Designing a nanobody against a protein adenylyltransferase

A methionine on a helix of the target, a protein adenylyltransferase, offers its flexible, nonpolar side chain to a cluster of nanobody residues. The site also includes a leucine, a tyrosine, a histidine and several charged side chains. All structures and outcomes here are computed, with binding judged from predicted complexes rather than measured.

The target sequence is: MITLEDARRVIREHFDELRKLYGVKDIEIFGSYARNEQRTDSDLDLLVEFEQPVGLLTISMLQVHLSELLGVEVDVVPKNSLRKELWDEVSREAVKV

The starting nanobody is: QVQLVESGGGLVQAGGSLRLSCAASGYTSSIFMMGWFRQAPGKEREGVAAMFLSSGRTLYADSVKGRFTISRDKGKNTVYLQMDSLKPEDTATYYCAAFLILGRGSGKKQWGQGTQVTVSS

The two are predicted to dock like this:
């Protein structure tokens, strides 16, 4: 089971590849990992800003890439797709990578 | 350097099938994913199918799911796109892509020159 800091470290180490391959501009971690409440089967929830809008296949490719890199299931939420009623909750707990 | 060579495009009637091939050569150990993208005139390039080479995991655009199949030769960096039940809206230039991880966490997208697929009604 990885920790919040393990995830942050690994993502930072690979950030240039994520930017060049998927157009990633910014990544924040939210959900159980951000609260240090993750279990062994918890998804790593990422809020991702892209340099330009991307298609659904690109989001899926990023999810698989990160899941294989980190050894846990990753859920990517594009920042511009976050529902307005969740903004305050996610913003309070989100941790910059 | 990685070089990508595509083949298999052509003209086919609606309902027909084509099989595209893409062979990668050069520093192929750096490739972690290969896939197919397409671009119709006046439209943006869109992803069609992808395969992660280590895990074998595949992904498809919703518009081709159930009709197209990505596969690979075992032990080689050659991927195929089997395209069945073709529709006129599948008409496009199809590009093979390889996503490479370079040293120090850097990455690169490598593209083929494209192969034309034309589906007539």
């Amino acid at each position: 089971m990885i920790t919040l800091e393990d995830a942050r470290r690994v993502i930072r180490e690979h950030f240039d590849e994520l930017r060049k391959l998927y157009g990633v501009k910014d990544i924040e971690i939210f959900g159980s990992y951000a609260r240090n409440e993750q279990r062994t089967d918890s998804d790593l929830d990422l809020l991702v800003e892209f340099e330009q809008p991307v298609g659904l296949l690109t989001i899926s490719m990023l999810q698989v890439h990160l899941s294989e890199l980190l050894g846990v299931e990753v859920d990517v939420v594009p920042k511009n797709s976050l529902r307005k009623e969740l903004w305050d909750e996610v913003s309070r707990e989100a941790v910059k990578v | 350097q990685v070089q990508l060579v595509e083949s298999g495009g052509g003209l086919v009637q609606a309902g027909g099938s084509l099989r595209l091939s893409c062979a990668a050569s050069g520093y192929t150990s750096s490739i972690f994913m290969m896939g197919w993208f397409r671009q119709a005139p006046g439209k943006e390039r869109e992803g069609v199918a992808a395969m992660f080479l280590s895990s074998g995991r595949t992904l498809y655009a919703d518009s081709v799911k159930g009709r197209f199949t990505i596969s690979r030769d075992k032990g080689k960096n050659t991927v195929y796109l089997q395209m069945d039940s073709l529709k006129p809206e599948d008409t496009a230039t199809y590009y093979c892509a390889a996503f490479l991880i370079l040293g120090r966490g850097s990455g690169k997208k490598q593209w083929g020159q494209g192969t034309q697929v034309t589906v007539s009604s």

Numbering runs sequentially along each chain, not by an antibody scheme. In the starting model, binder M33 in the CDR1 loop and A50, F52 and L59 in CDR2 surround that methionine, target M61, while CDR3 reaches the target stretch from D16 to Y22. Each design is made from, and compared with, the best so far, called the template.

1. Is F32Y + R57N at least as good as the template? No, its predicted binding falls far short. In the template, binder F32 in CDR1 rests against target L21 and H65, and binder R57 in CDR2 lies on target V64. The design has no reliable pose, so its contacts cannot show which edit does the damage.

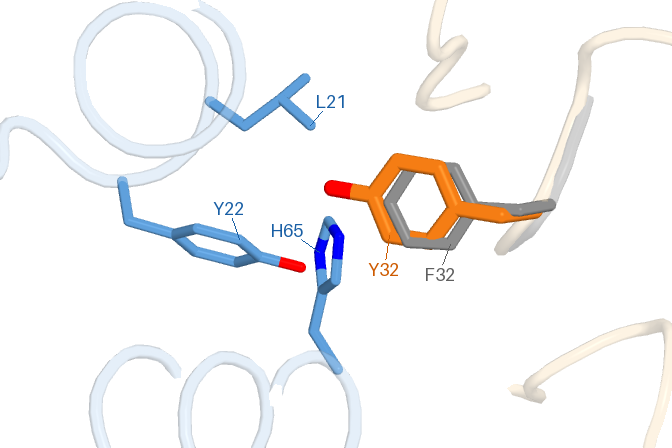
F32Y is laid onto the template's pose near target L21, Y22 and H65, with the old side chain gray, the new one orange and target residues blue. The close-ups each come from a single predicted structure, whose polar contacts are dashed; the text counts only contacts that most of the models share.

2. What does G105Q do to the interaction? Nothing notable: predicted binding holds. Binder G105 in CDR3 makes a backbone-to-backbone hydrogen bond with target E17, whereas the glutamine leans on target H14. One contact may compensate for the other, and the template keeps its glycine.

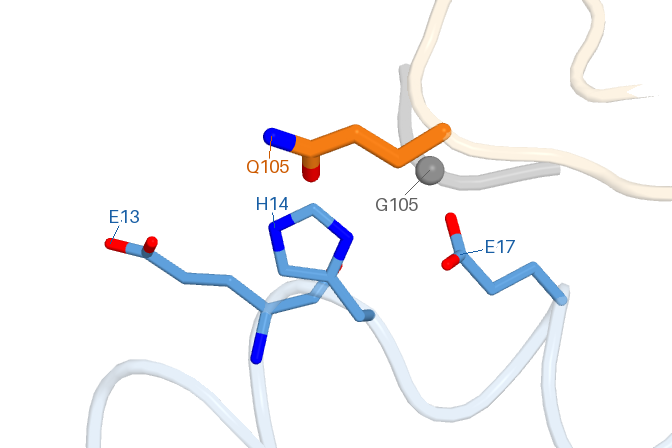
G105Q is shown with target E13, H14 and E17.

3. If F52Y + L100F + G107A were the only differences, would binding stay the same? No, it is predicted to drop sharply. Binder F52 originally covers target M61, V64, H65 and E68. In CDR3, L100 grazes target L21, and G107 skims target D16, E17, K20 and L21. Every edit adds bulk, so crowding is plausible, but no dependable pose emerges to confirm it.

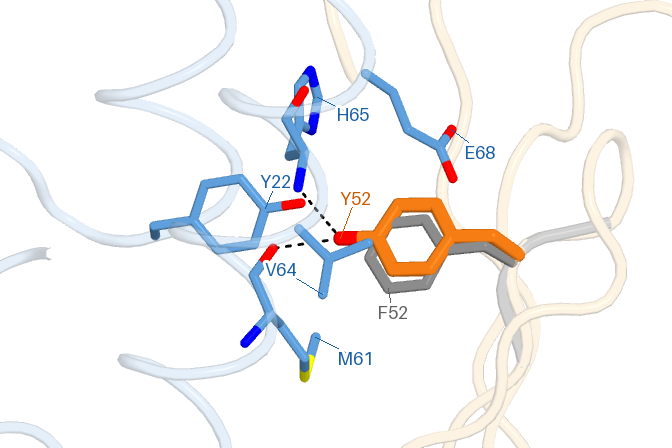
F52Y is shown with target M61, V64, H65 and E68.

4. How does L59F compare with the template in affinity? It is predicted to be far weaker. Binder L59 fits against target S60, M61 and V64, and with phenylalanine there the nanobody cannot be placed with confidence. Both residues are hydrophobic, which suggests that the larger, rigid ring is a poor fit.

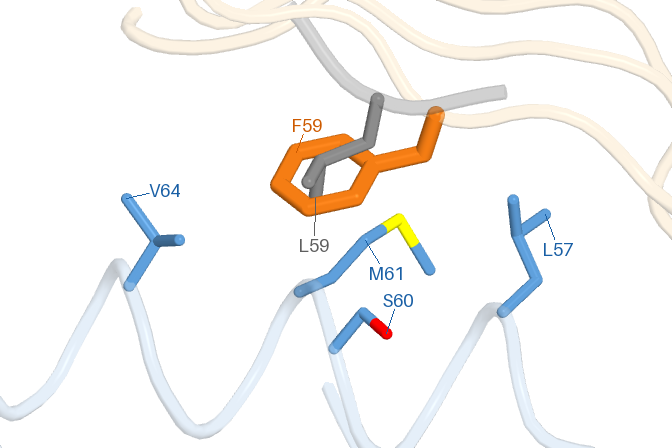
L59F appears beside target L57, S60, M61 and V64.

5. Does F32M + M33Q + I101F make the binder stick better? No, modelled binding is much worse. Binder M32 gives up the ring's contacts with target L21 and H65, and binder Q33 trades packing on target M61 for a hydrogen bond to target Y22. In CDR3, F101 meets target E17 as the isoleucine does. The pose shifts, parting binder S106 from target D16 and K20, and binder K109 from target L21. Lost nonpolar packing may contribute, though no edit is isolated.

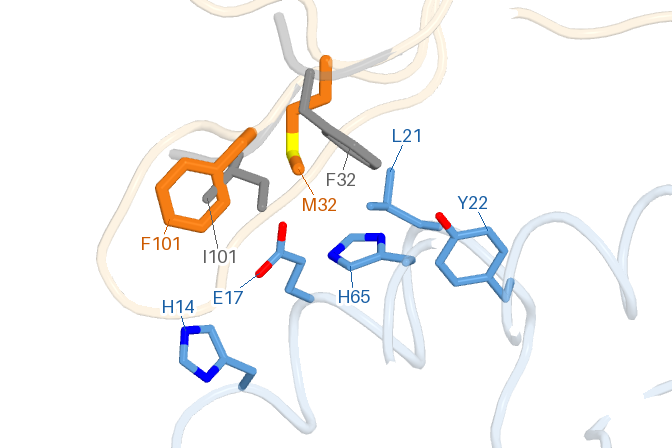
F32M and I101F are shown with target E17, L21, Y22 and H65.

6. Does F32Y alone at least match the template? Yes, it surpasses it in predicted binding and becomes the new template. The ring stays on target H65, leaves target L21 and gains a hydrogen bond to target E68, whose carboxylate is a natural partner for a hydroxyl. Binder I101 takes over from F52 against target H65, and binder framework residue F37 reaches target M61. In hindsight, R57N is the likely liability in design 1.

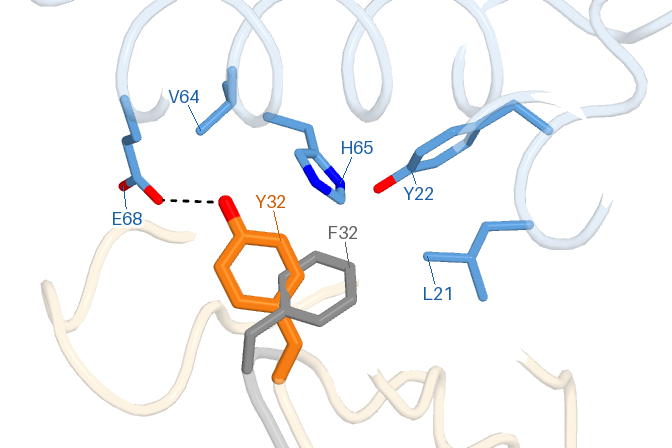
F32Y is shown with target L21, H65 and E68.

7. What effect does F52H + G105S have on the interaction? It is predicted to loosen it greatly. In the template, binder F52 lies over target M61 and V64, and binder G105 bonds to the backbone of target E17. The design finds no convincing pose. Since position 105 accepts glutamine, the likelier problem is a polar histidine facing a nonpolar patch.

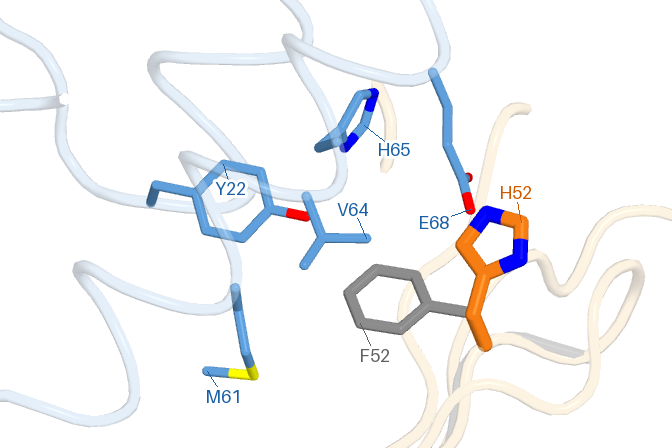
F52H is laid onto the template's pose near target M61, V64 and H65.

8. With S106D as the sole difference, would binding be unchanged? No, a large decrease is expected. Binder S106 in CDR3 hydrogen-bonds to target K20, and the aspartate design has no trustworthy pose. A carboxylate could pair with that lysine, but target D16 and E17 are nearby and may repel it.

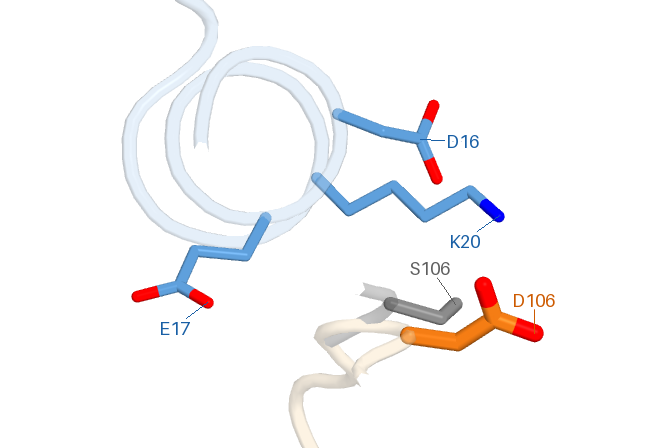
S106D is laid onto the template's pose beside target D16, E17 and K20.

9. Where does M34V + F99Y stand in affinity? It outperforms the template in the prediction, and both edits carry forward. Binder position 34 in CDR1 has no lasting target contact before or after, and Y99 in CDR3 sits against target L21, Y22 and M61 just as F99 does. Binder M33 gains contact with target Y22, while binder I101 leaves target H65 and binder K109 leaves target L21. These contacts neither explain the gain clearly nor assign it to one edit.

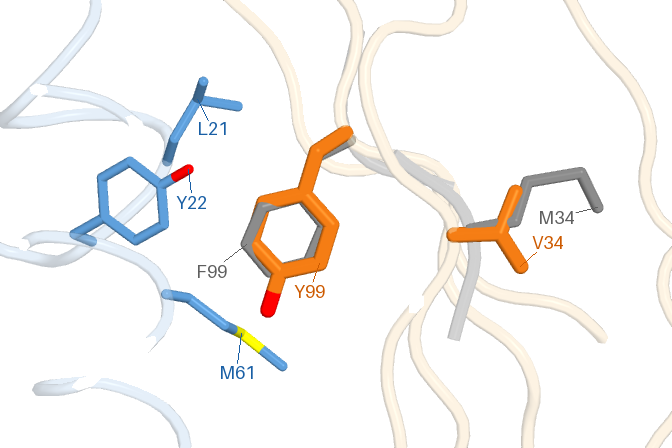
F99Y and M34V are shown with target L21, Y22 and M61.

10. Does F52K + L59T improve the binder's grip? No, it makes predicted binding far worse. Binder F52 and L59 both cover target M61 and V64, and L59 also meets target S60. No reliable pose remains after the edits, probably because a charged lysine and a small, polar threonine cover this hydrophobic surface poorly.

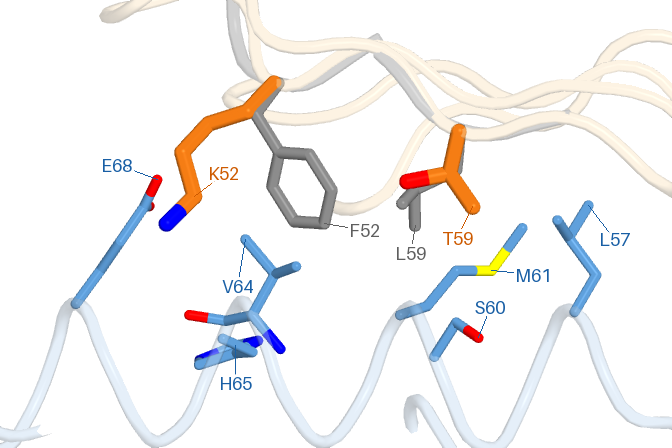
F52K and L59T are laid onto the template's pose near target S60, M61 and V64.

11. Does Y32K + G105E reach the template's standard? No, its computed binding is far below it. Binder K32 still touches target H65 and replaces the hydrogen bond to target E68 with a salt bridge, but binder E105 loses the backbone bond to target E17. Binder F52 regains target H65, while binder F37, I101 and S106 lose target M61, E17 and D16, respectively. The new glutamate may push CDR3 away from the acidic stretch, though the lysine could share the blame.

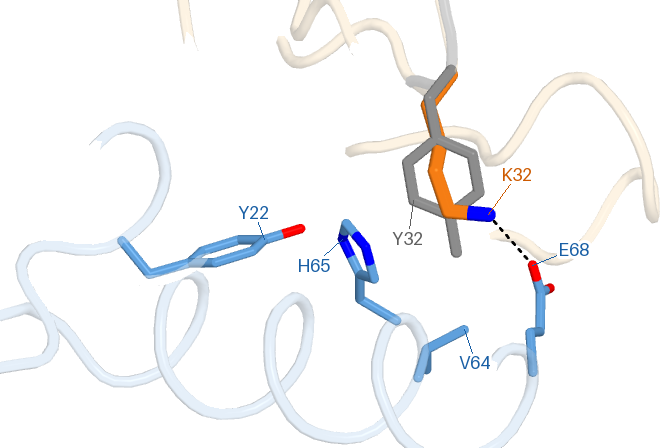
Y32K appears with target Y22, H65 and E68.

12. What happens to the interaction with A50R + F52L + S106H? It loosens severely in the prediction. In the template, binder A50 touches target M61, binder F52 covers target M61 and V64, and binder S106 hydrogen-bonds to target D16. The design cannot be confidently placed. A long, charged arginine beside the methionine is one suspect, but the edits cannot be separated.

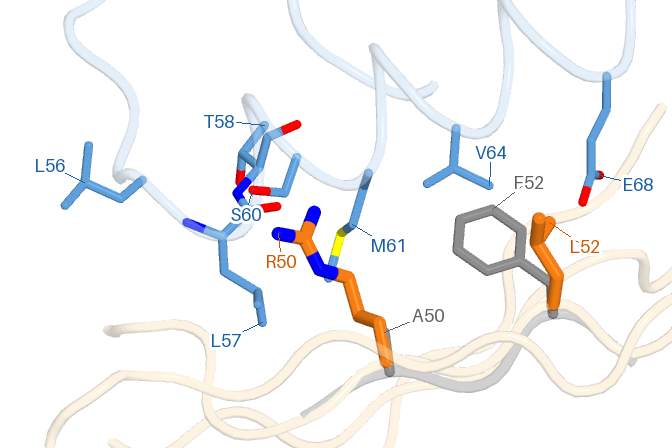
F52L and A50R are laid onto the template's pose near target L57, M61 and V64.

13. Would binding hold steady with only M33L + F52S + R57I changed? No, it is expected to fall steeply. Binder position 33 moves from target Y22 and M61 to M61 and V64. Binder S52 abandons target M61 and V64 to hydrogen-bond with target E68, which binder S54 now bonds to as well. Binder I57, F37 and S106 lose target V64, M61 and D16, respectively. The added polar bonds apparently cannot repay the lost packing.

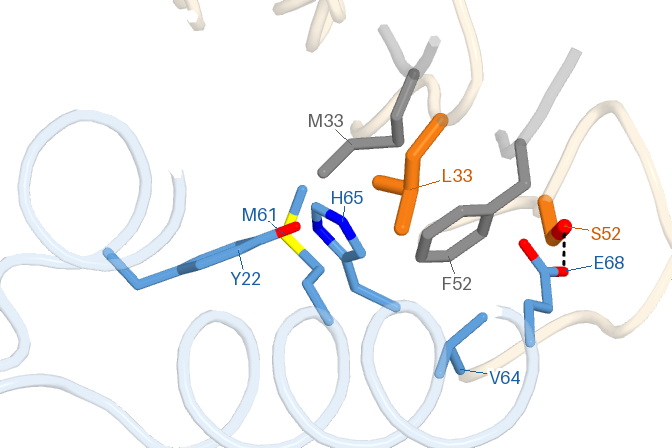
F52S and M33L are shown with target Y22, M61, V64 and E68.

14. How does the affinity of I101N + S106D compare? It is predicted to fall far short of the template's. Binder N101 loses the isoleucine's contact with target E17, and binder D106 swaps a hydrogen bond to target D16 for a salt bridge with target K20. Binder Y32 shifts its hydrogen bond from target E68 to H65 and touches target L21. Binder F52 gains target H65, and binder Y99 slips off target M61. The salt bridge seems insufficient to offset this wider disturbance.

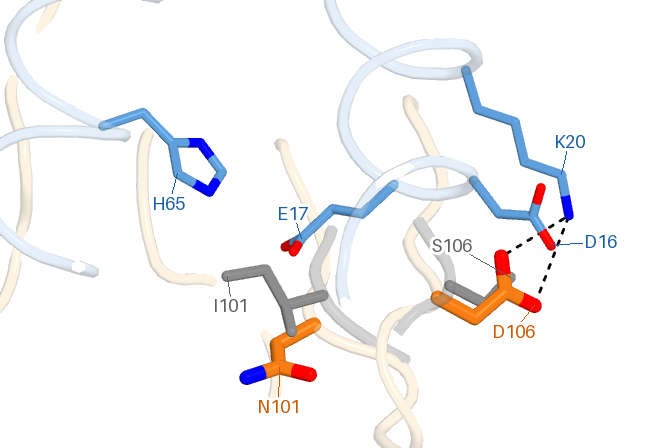
S106D and I101N are shown with target D16, E17 and K20.

15. Does S106D by itself help the current template stick? No, modelled binding is again much worse. Binder S106 hydrogen-bonds to target D16 here, and the edit leaves no dependable pose. A charged aspartate cannot donate that bond, and repulsion from the target's acids would fit designs 8 and 14 too.

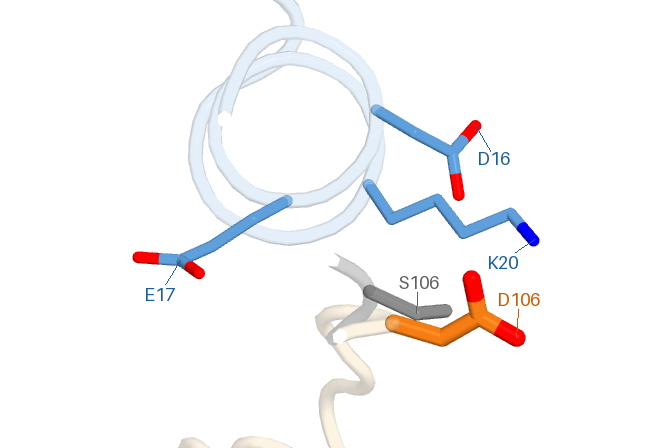
S106D is laid onto the template's pose among target D16, E17 and K20.

16. Is M33A + I101L + K108E at least the template's equal? Yes, it is predicted to bind better, and it becomes the template. Binder position 33 goes from packing against target Y22 and M61 to merely brushing M61. Binder L101 exchanges firm contact with target E17 for light touches on E17, L21 and H65, and CDR3 position 108 grazes target L21 before and after. Binder K109 gains a hydrogen bond to the backbone of target L21, while binder F37 leaves target M61. The loops may settle more comfortably, but no single edit can be credited.

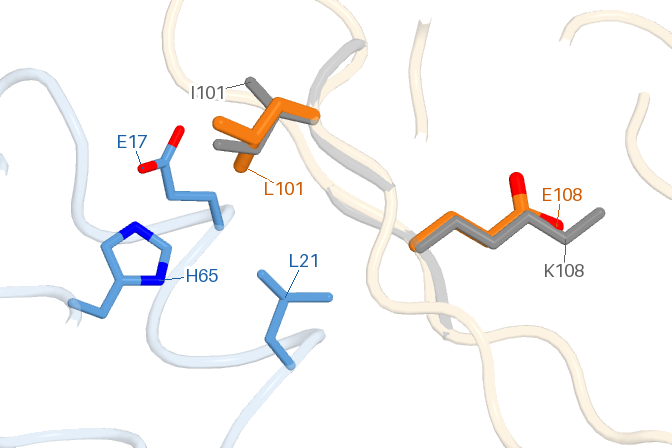
I101L and K108E are shown with target E17, L21 and H65.

Design 16 is the best overall, carrying F32Y + M33A + M34V + F99Y + I101L + K108E. Its interface is modelled with confidence, and its predicted binding is far better than the starting nanobody's.

Its sequence is: QVQLVESGGGLVQAGGSLRLSCAASGYTSSIYAVGWFRQAPGKEREGVAAMFLSSGRTLYADSVKGRFTISRDKGKNTVYLQMDSLKPEDTATYYCAAYLLLGRGSGEKQWGQGTQVTVSS

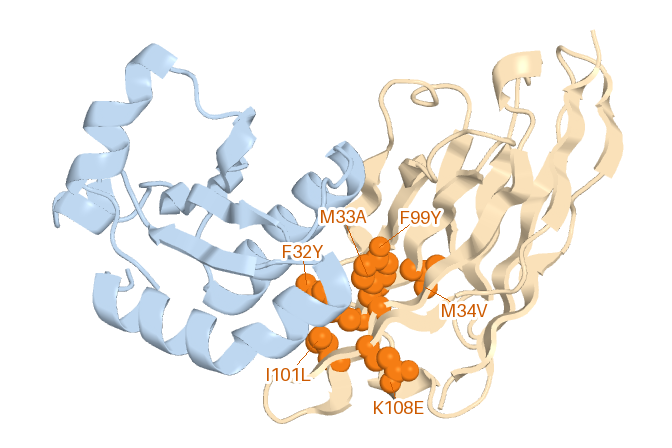
The whole final complex shows the target in pale blue and the binder in pale orange, with side chains that differ from the start as orange spheres.

The predictions favor a binder that covers target M61 and V64 with well-fitted CDR2 side chains: a small A50, an aromatic F52, a long R57 and an aliphatic L59. They favor tyrosine at binder position 32, resting on target H65 and joining binder S55 in hydrogen bonding to target E68. An aromatic ring at binder position 99 spans target L21, Y22 and M61, while binder G105 and K109 bond to the target backbone at E17 and L21, although position 105 also tolerates glutamine.

The predictions disfavor phenylalanine at binder position 59 and aspartate at 106. Replacing binder F52 or R57, or putting an acid at 105, also looks risky, though those edits appear only alongside others. A new salt bridge or hydrogen bond is not expected to help when it comes at the cost of packing around target M61 and V64.